Designing a minibinder against a Spirochaetales acetyltransferase

The target was an acetyltransferase from Spirochaetales, possibly a single domain of it.

Target sequence: MNRQTIDKLKNPEITFNKLEMADLDLLYKWYHTDFVNQWYDKENPDWTRQQIEEKYIPYVRGEKPLDSYIILCGGVKMGYVQVYLLEDYPEYDELVQAGEGAAGVDLFIGERDYLHKGLGPVIIRELLKNIVFKDDAVTKCIIGPEPKNTAAIKAYGKAGFKYIKTIQVPEEEEPEYIMEIRREEIV

Starting binder sequence: MPRDRDNTFDIDERLLAAVKRELGVEGDDYIVNPYLYFRDDTLHIYILIKYRGRWLRRRFYFDVRR

All structures and outcomes described here came from computational prediction, and real binding may differ.

The first variant carried P2F, A18R and I31V, and its predicted affinity decreased relative to the starting design. In the binder's N-terminal loop, Pro2 had nestled against the target's Tyr84, Tyr89 and Tyr92. The larger phenylalanine kept Tyr92 but otherwise shifted to Glu91 and Val169, and the binder's Met1 lost its backbone hydrogen bonds to the target's Tyr92 and Glu176. Position 18, in the helix, stayed off the interface, and Val31 still met the target's Glu63. The disturbed loop was the likeliest cause, though untested alone.

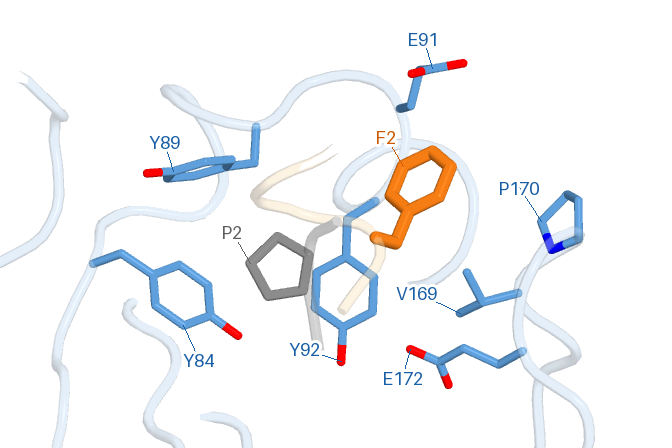
P2F beside target Tyr84, Tyr89 and Tyr92, with the old side chain gray, the new one orange and target residues blue. The close-ups each come from a single predicted structure, whose polar contacts are dashed; some don't hold up in repeat predictions, and the text doesn't count them.

Combining D4Q, Y37M and R57L meant a predicted loss for complex formation. The binder's Asp4 had formed a salt bridge with the target's Lys64 and a hydrogen bond with Tyr59, whereas glutamine only grazed Lys55. On the binder's strands, Met37 could not reproduce the tyrosine's hydrogen bond to target Glu94, and Leu57 gave up the arginine's salt bridges to Glu87 and Asp88. Each replacement removed polar pairing, so any could have contributed.

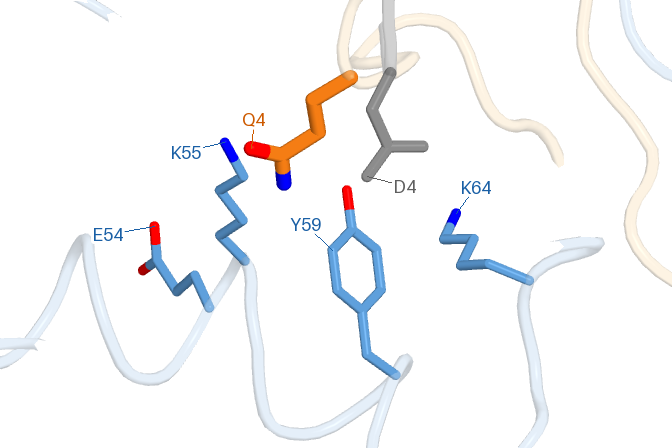
D4Q with target Lys55, Tyr59 and Lys64.

The binder was next given R3E, D4H and K50L, and the modelled outcome was a decline. No reliable bound arrangement emerged, leaving only the old contacts to reason from. Arg3 had lain against the target's Val169 and Glu171, where a glutamate might be repelled. His4 lacked the negative charge that suited target Lys64, and the leucine side chain at 50 could not donate the lysine's hydrogen bond to the backbone of target Gly62.

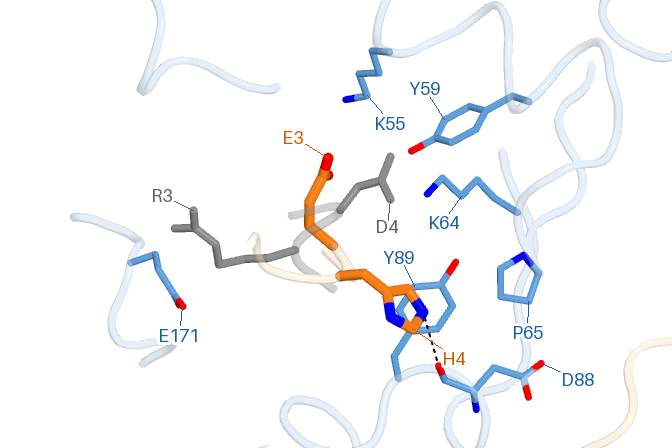
R3E and D4H with target Tyr59, Lys64 and Glu171.

For binding to the target, R39H was predicted to be roughly neutral. Histidine, on the binder's first strand, still touched the target's Glu94 but lost the arginine's salt bridge to it. That ion pair therefore seemed dispensable, as solvent-exposed ones often are.

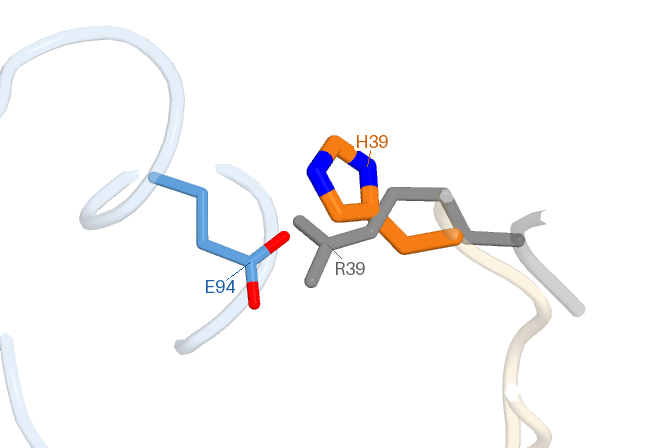
R39H beside target Glu94.

Y35Q appeared to have little effect on predicted binding. Tyr35, on the same strand, had rested on the target's Pro90 and hydrogen bonded to the backbone of Asp88, which glutamine merely brushed. Elsewhere the binder's Asp4 lost its salt bridge to Lys64, while its Arg5 gained one to Glu91 and its Met1 a backbone hydrogen bond to Glu172. These gains may have offset the losses.

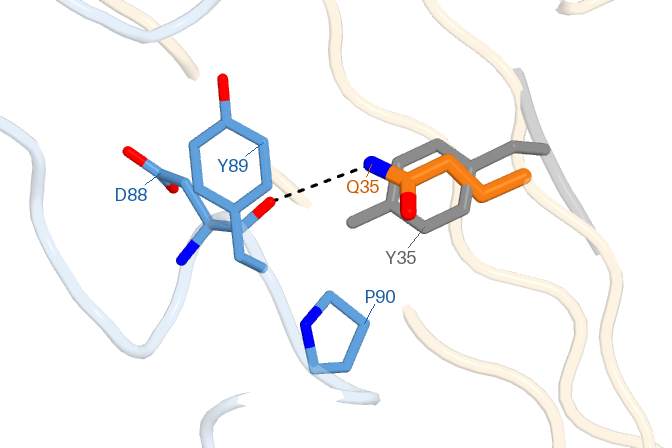
Y35Q with target Asp88, Tyr89 and Pro90.

When L48A was introduced, the computed verdict was improvement. Leu48, on the binder's second strand, had only skimmed the target's Pro65 and Asp88, and alanine made no lasting contact. Its neighbors changed more. The binder's Arg5 settled against Pro65, its Tyr35 hydrogen bonded to Glu91, and its Tyr46 left Pro90 and hydrogen bonded to Asp88. Removing bulk plausibly let the surrounding side chains fit better. This variant became the current lead, and Ala48 was carried forward.

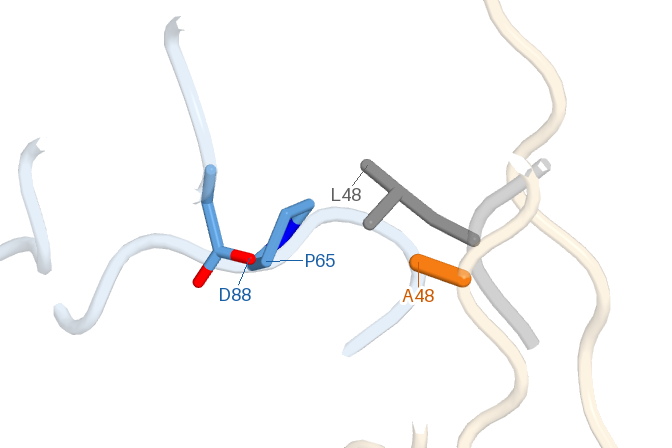
L48A near target Pro65 and Asp88.

A variant with A18R, Y46F and Y61R roughly matched the current lead in predicted affinity. Binder positions 18 and 61 had no persistent contact with the target before or after. Lacking a hydroxyl, Phe46 lost the hydrogen bonds to the target's Asp88 and the backbone of Glu87, and lay against Asp88 and Pro90. Contact between an aromatic ring and proline may have compensated.

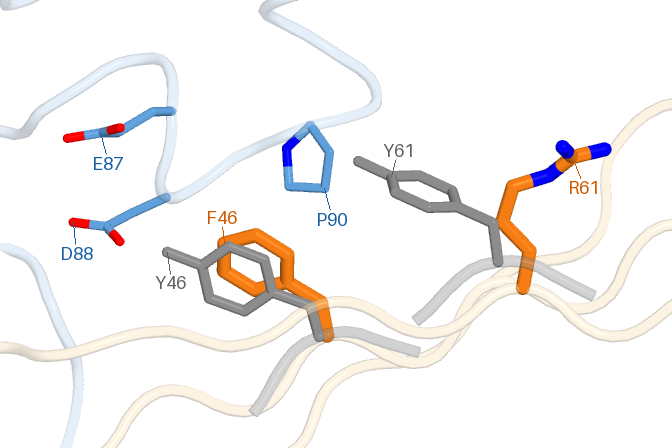
Y46F and Y61R, shown with target Glu87, Asp88 and Pro90.

M1P made essentially no difference to modelled complex formation. The binder's Met1 had reached the target's Tyr40, Asp41 and Asp106, with backbone hydrogen bonds to Tyr92 and Glu176. Proline touched just Asp106 and Glu176, and the binder's Arg57 also lost its salt bridge to Glu87. The contacts did not explain why this cost so little.

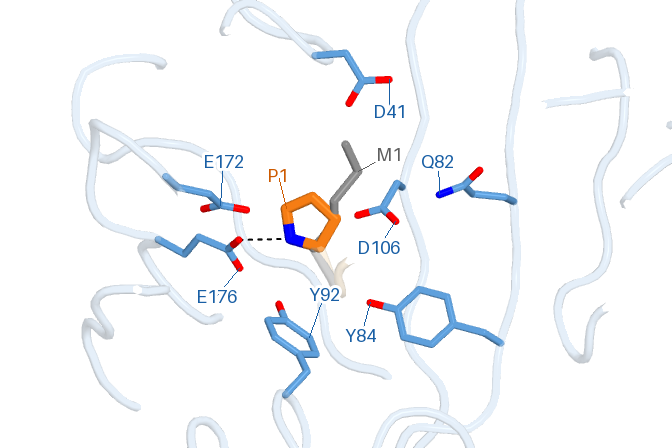
M1P among target Asp41, Tyr92, Asp106 and Glu176.

With P2M, R3K and R39M, the expected outcome for binding was a decline. Met2 kept the proline's contacts with the target's tyrosines and added Leu66 and a backbone hydrogen bond to Tyr84. Lys3 formed a salt bridge with target Glu172, where arginine had paired with Glu171, and Met39 touched Glu94 without a charge to pair with it. Meanwhile the binder's Arg5 lost its hold on Pro65, Asp88 and Tyr89. Since R39H had been tolerated, the rearranged loop, deprived of proline's rigidity, was the more plausible cause.

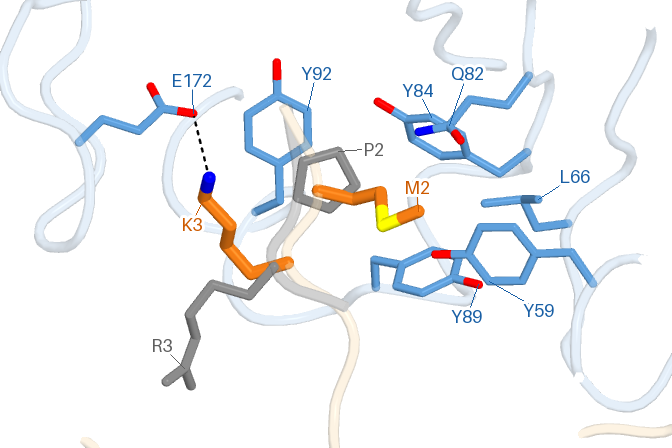
P2M and R3K with target Leu66, Tyr84, Tyr89, Tyr92 and Glu172.

Together, P2I, R3Y and W55Y were predicted to be strongly detrimental, and the binder could not be placed with confidence. The replacements removed the proline beside the target's tyrosines and the positive charge beside its Glu171. They also shrank Trp55, on the binder's third strand, which had covered the target's Glu63, Lys64 and Pro65. Their separate effects could not be distinguished.

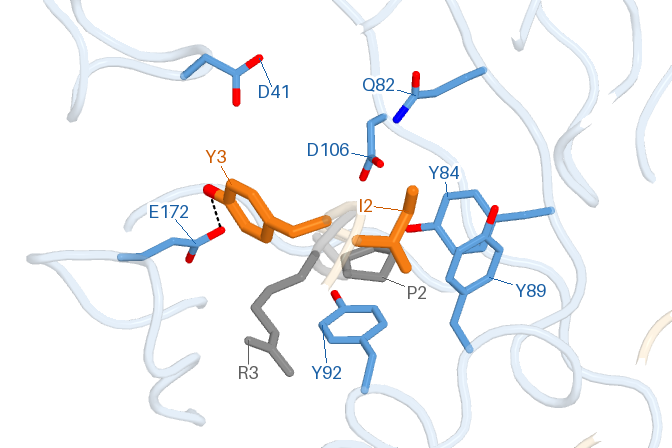
P2I and R3Y with target Tyr84, Tyr89, Tyr92 and Glu172.

The combination of M1H, Y37I and W55Q appeared to impair predicted binding severely, again with no trustworthy complex. Isoleucine lacked the ring and hydroxyl that Tyr37 had presented to the target's Pro90, Glu91 and Glu94, and glutamine lacked the broad face of Trp55. His1 replaced a flexible side chain near target Tyr40 and Asp106. Position 1 had accepted proline, which cast more suspicion on the aromatic losses without clearing histidine.

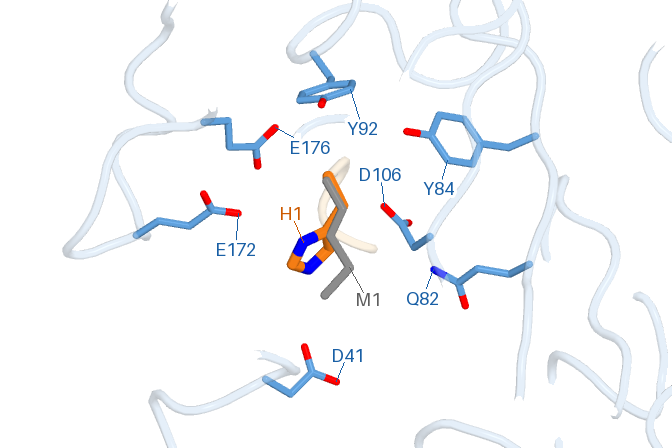
M1H with target Asp41, Tyr92, Asp106 and Glu176.

When M1Y, D4F and Y37R were introduced, the modelled verdict was impairment. Tyr1 left the methionine's site and hydrogen bonded to the target's Tyr84 and Glu172, while the binder's Pro2 slipped off Tyr92. Phe4 made no sustained contact, forfeiting the aspartate's links to target Tyr59 and Lys64. Arg37 stayed against Pro90 and Glu91 and formed a salt bridge with Glu94. With that strand site still occupied, the displaced loop seemed the likelier problem.

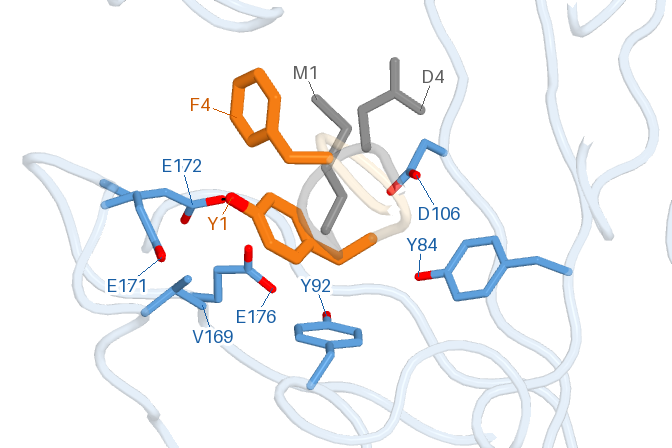
M1Y and D4F, shown with target Tyr84, Tyr92, Val169 and Glu172.

The variant W55F had a predicted affinity far below that of the current lead. Phenylalanine still touched the target's Lys64 and Pro65 but no longer reached Glu63. The binder's loop also shifted: Asp4 lost its salt bridge to Lys64, Arg5 left Pro65, and Arg3 traded Glu171 for Asp41, Glu43 and Glu172. This single replacement suggested that the full width of tryptophan's fused rings was needed, and it offered a possible reason for the earlier results involving W55Y and W55Q.

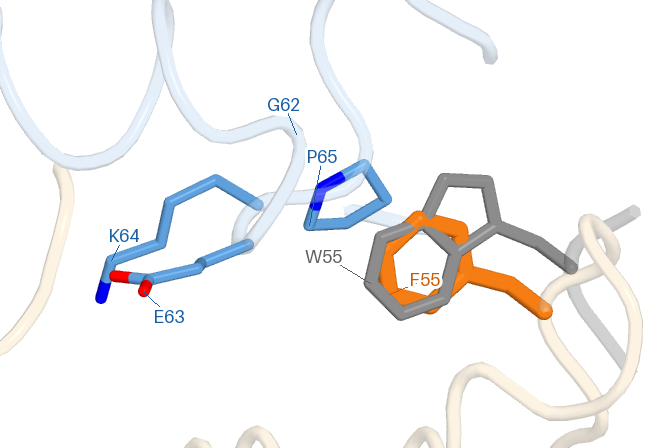
W55F beside target Gly62, Glu63, Lys64 and Pro65.

R57I brought a large predicted loss for complex formation, and no dependable binding position was found. Arg57, on the same binder strand as Trp55, had lain along the target's Glu87 and formed salt bridges with it and Asp88. A short, branched hydrocarbon offered neither the reach nor the charge for this acidic patch. The decline in the variant containing R57L fitted the same reading.

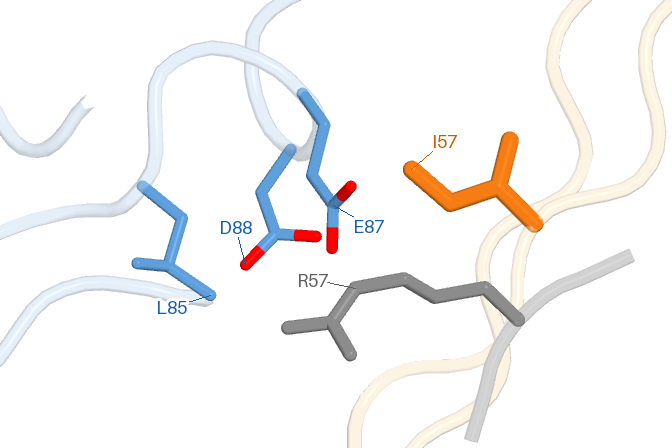
R57I with target Leu85, Glu87 and Asp88.

Y46F was then made alone, and computed binding showed no real change. As before, the ring lay against the target's Asp88 and Pro90 without the tyrosine's hydrogen bonds. The binder's Asp4 switched its salt bridge from Lys64 to Lys55, its Tyr37 lost close contact with Glu94, and its Arg59 lost a hydrogen bond to the Glu87 backbone. The hydroxyl at 46 appeared to be optional.

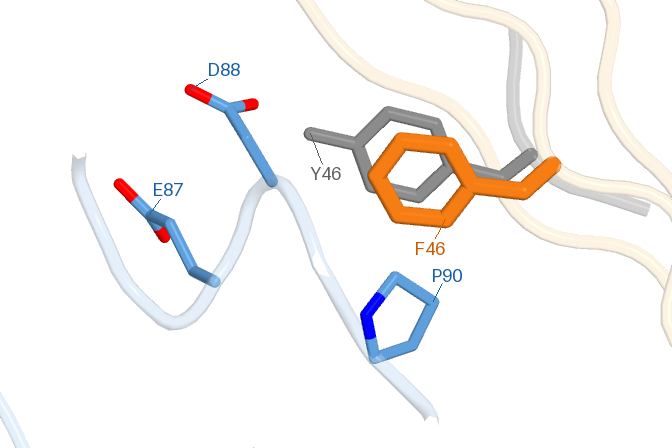
Y46F with target Glu87, Asp88 and Pro90.

For binding to the target, N7K, N33Y and Y46F together were predicted to be strongly beneficial. Asn7, in the binder's loop, had made no regular contact, whereas the longer, positive lysine formed salt bridges with the target's Glu91 and Glu171. On the first strand, Asn33 had hydrogen bonded to the backbone of target Glu63, and tyrosine instead spread across Lys64, Pro65 and Tyr89. Phe46 again met Asp88 and Pro90, and the binder's Arg3 moved its salt bridging from Glu171 to Asp41 and Glu172. Because Y46F alone had been neutral, the gain probably came from N7K, N33Y or the combination. All three replacements were kept.

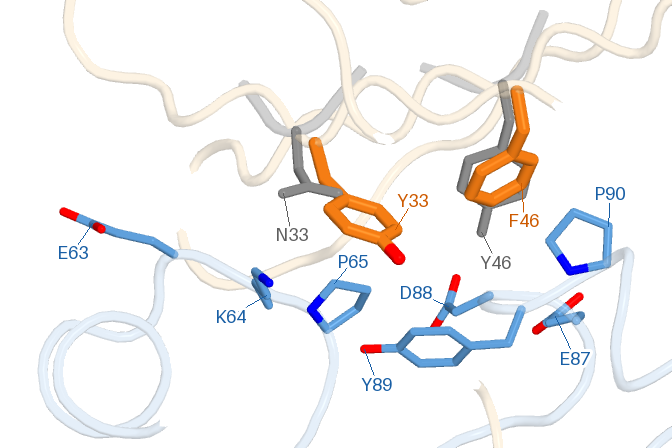
N33Y and Y46F with target Lys64, Pro65, Asp88, Tyr89 and Pro90.

That variant was the best overall. It carried N7K, N33Y, Y46F and L48A, had a confidently modelled interface, and was predicted to bind far better than the starting design.

Final binder sequence: MPRDRDKTFDIDERLLAAVKRELGVEGDDYIVYPYLYFRDDTLHIFIAIKYRGRWLRRRFYFDVRR

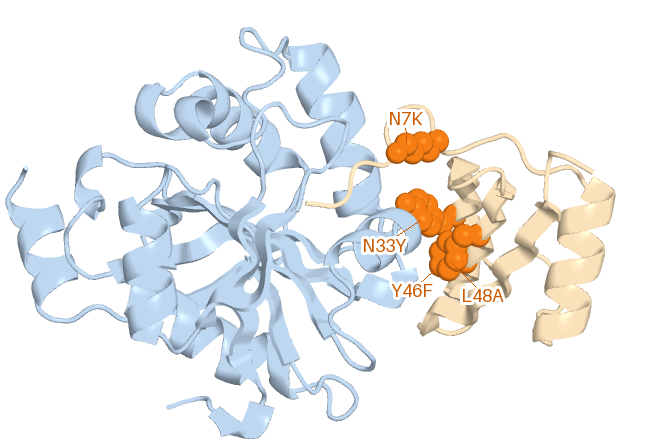
The whole final complex, with the target pale blue, the binder pale orange and the side chains that differ from the start as orange spheres.

The predictions favored a binder that met the target's acidic surface with positive charge and covered its exposed prolines with aromatic rings. The clearest requirements were the binder's Trp55, over target residues Glu63 to Pro65, and its Arg57, against Glu87 and Asp88. The best design also placed Lys7 between the target's Glu91 and Glu171, Tyr33 over Pro65 and Tyr89, and a small alanine at 48. Keeping the binder's Pro2, Arg3, Asp4 and Tyr37 was favored too, although these were only ever replaced in combinations. Position 46 accepted either aromatic residue tested, and positions 1, 35 and 39 each tolerated a replacement. The predictions argued against shrinking Trp55, putting a hydrophobic residue at 57, restoring leucine at 48, or crowding the N-terminal loop with larger side chains.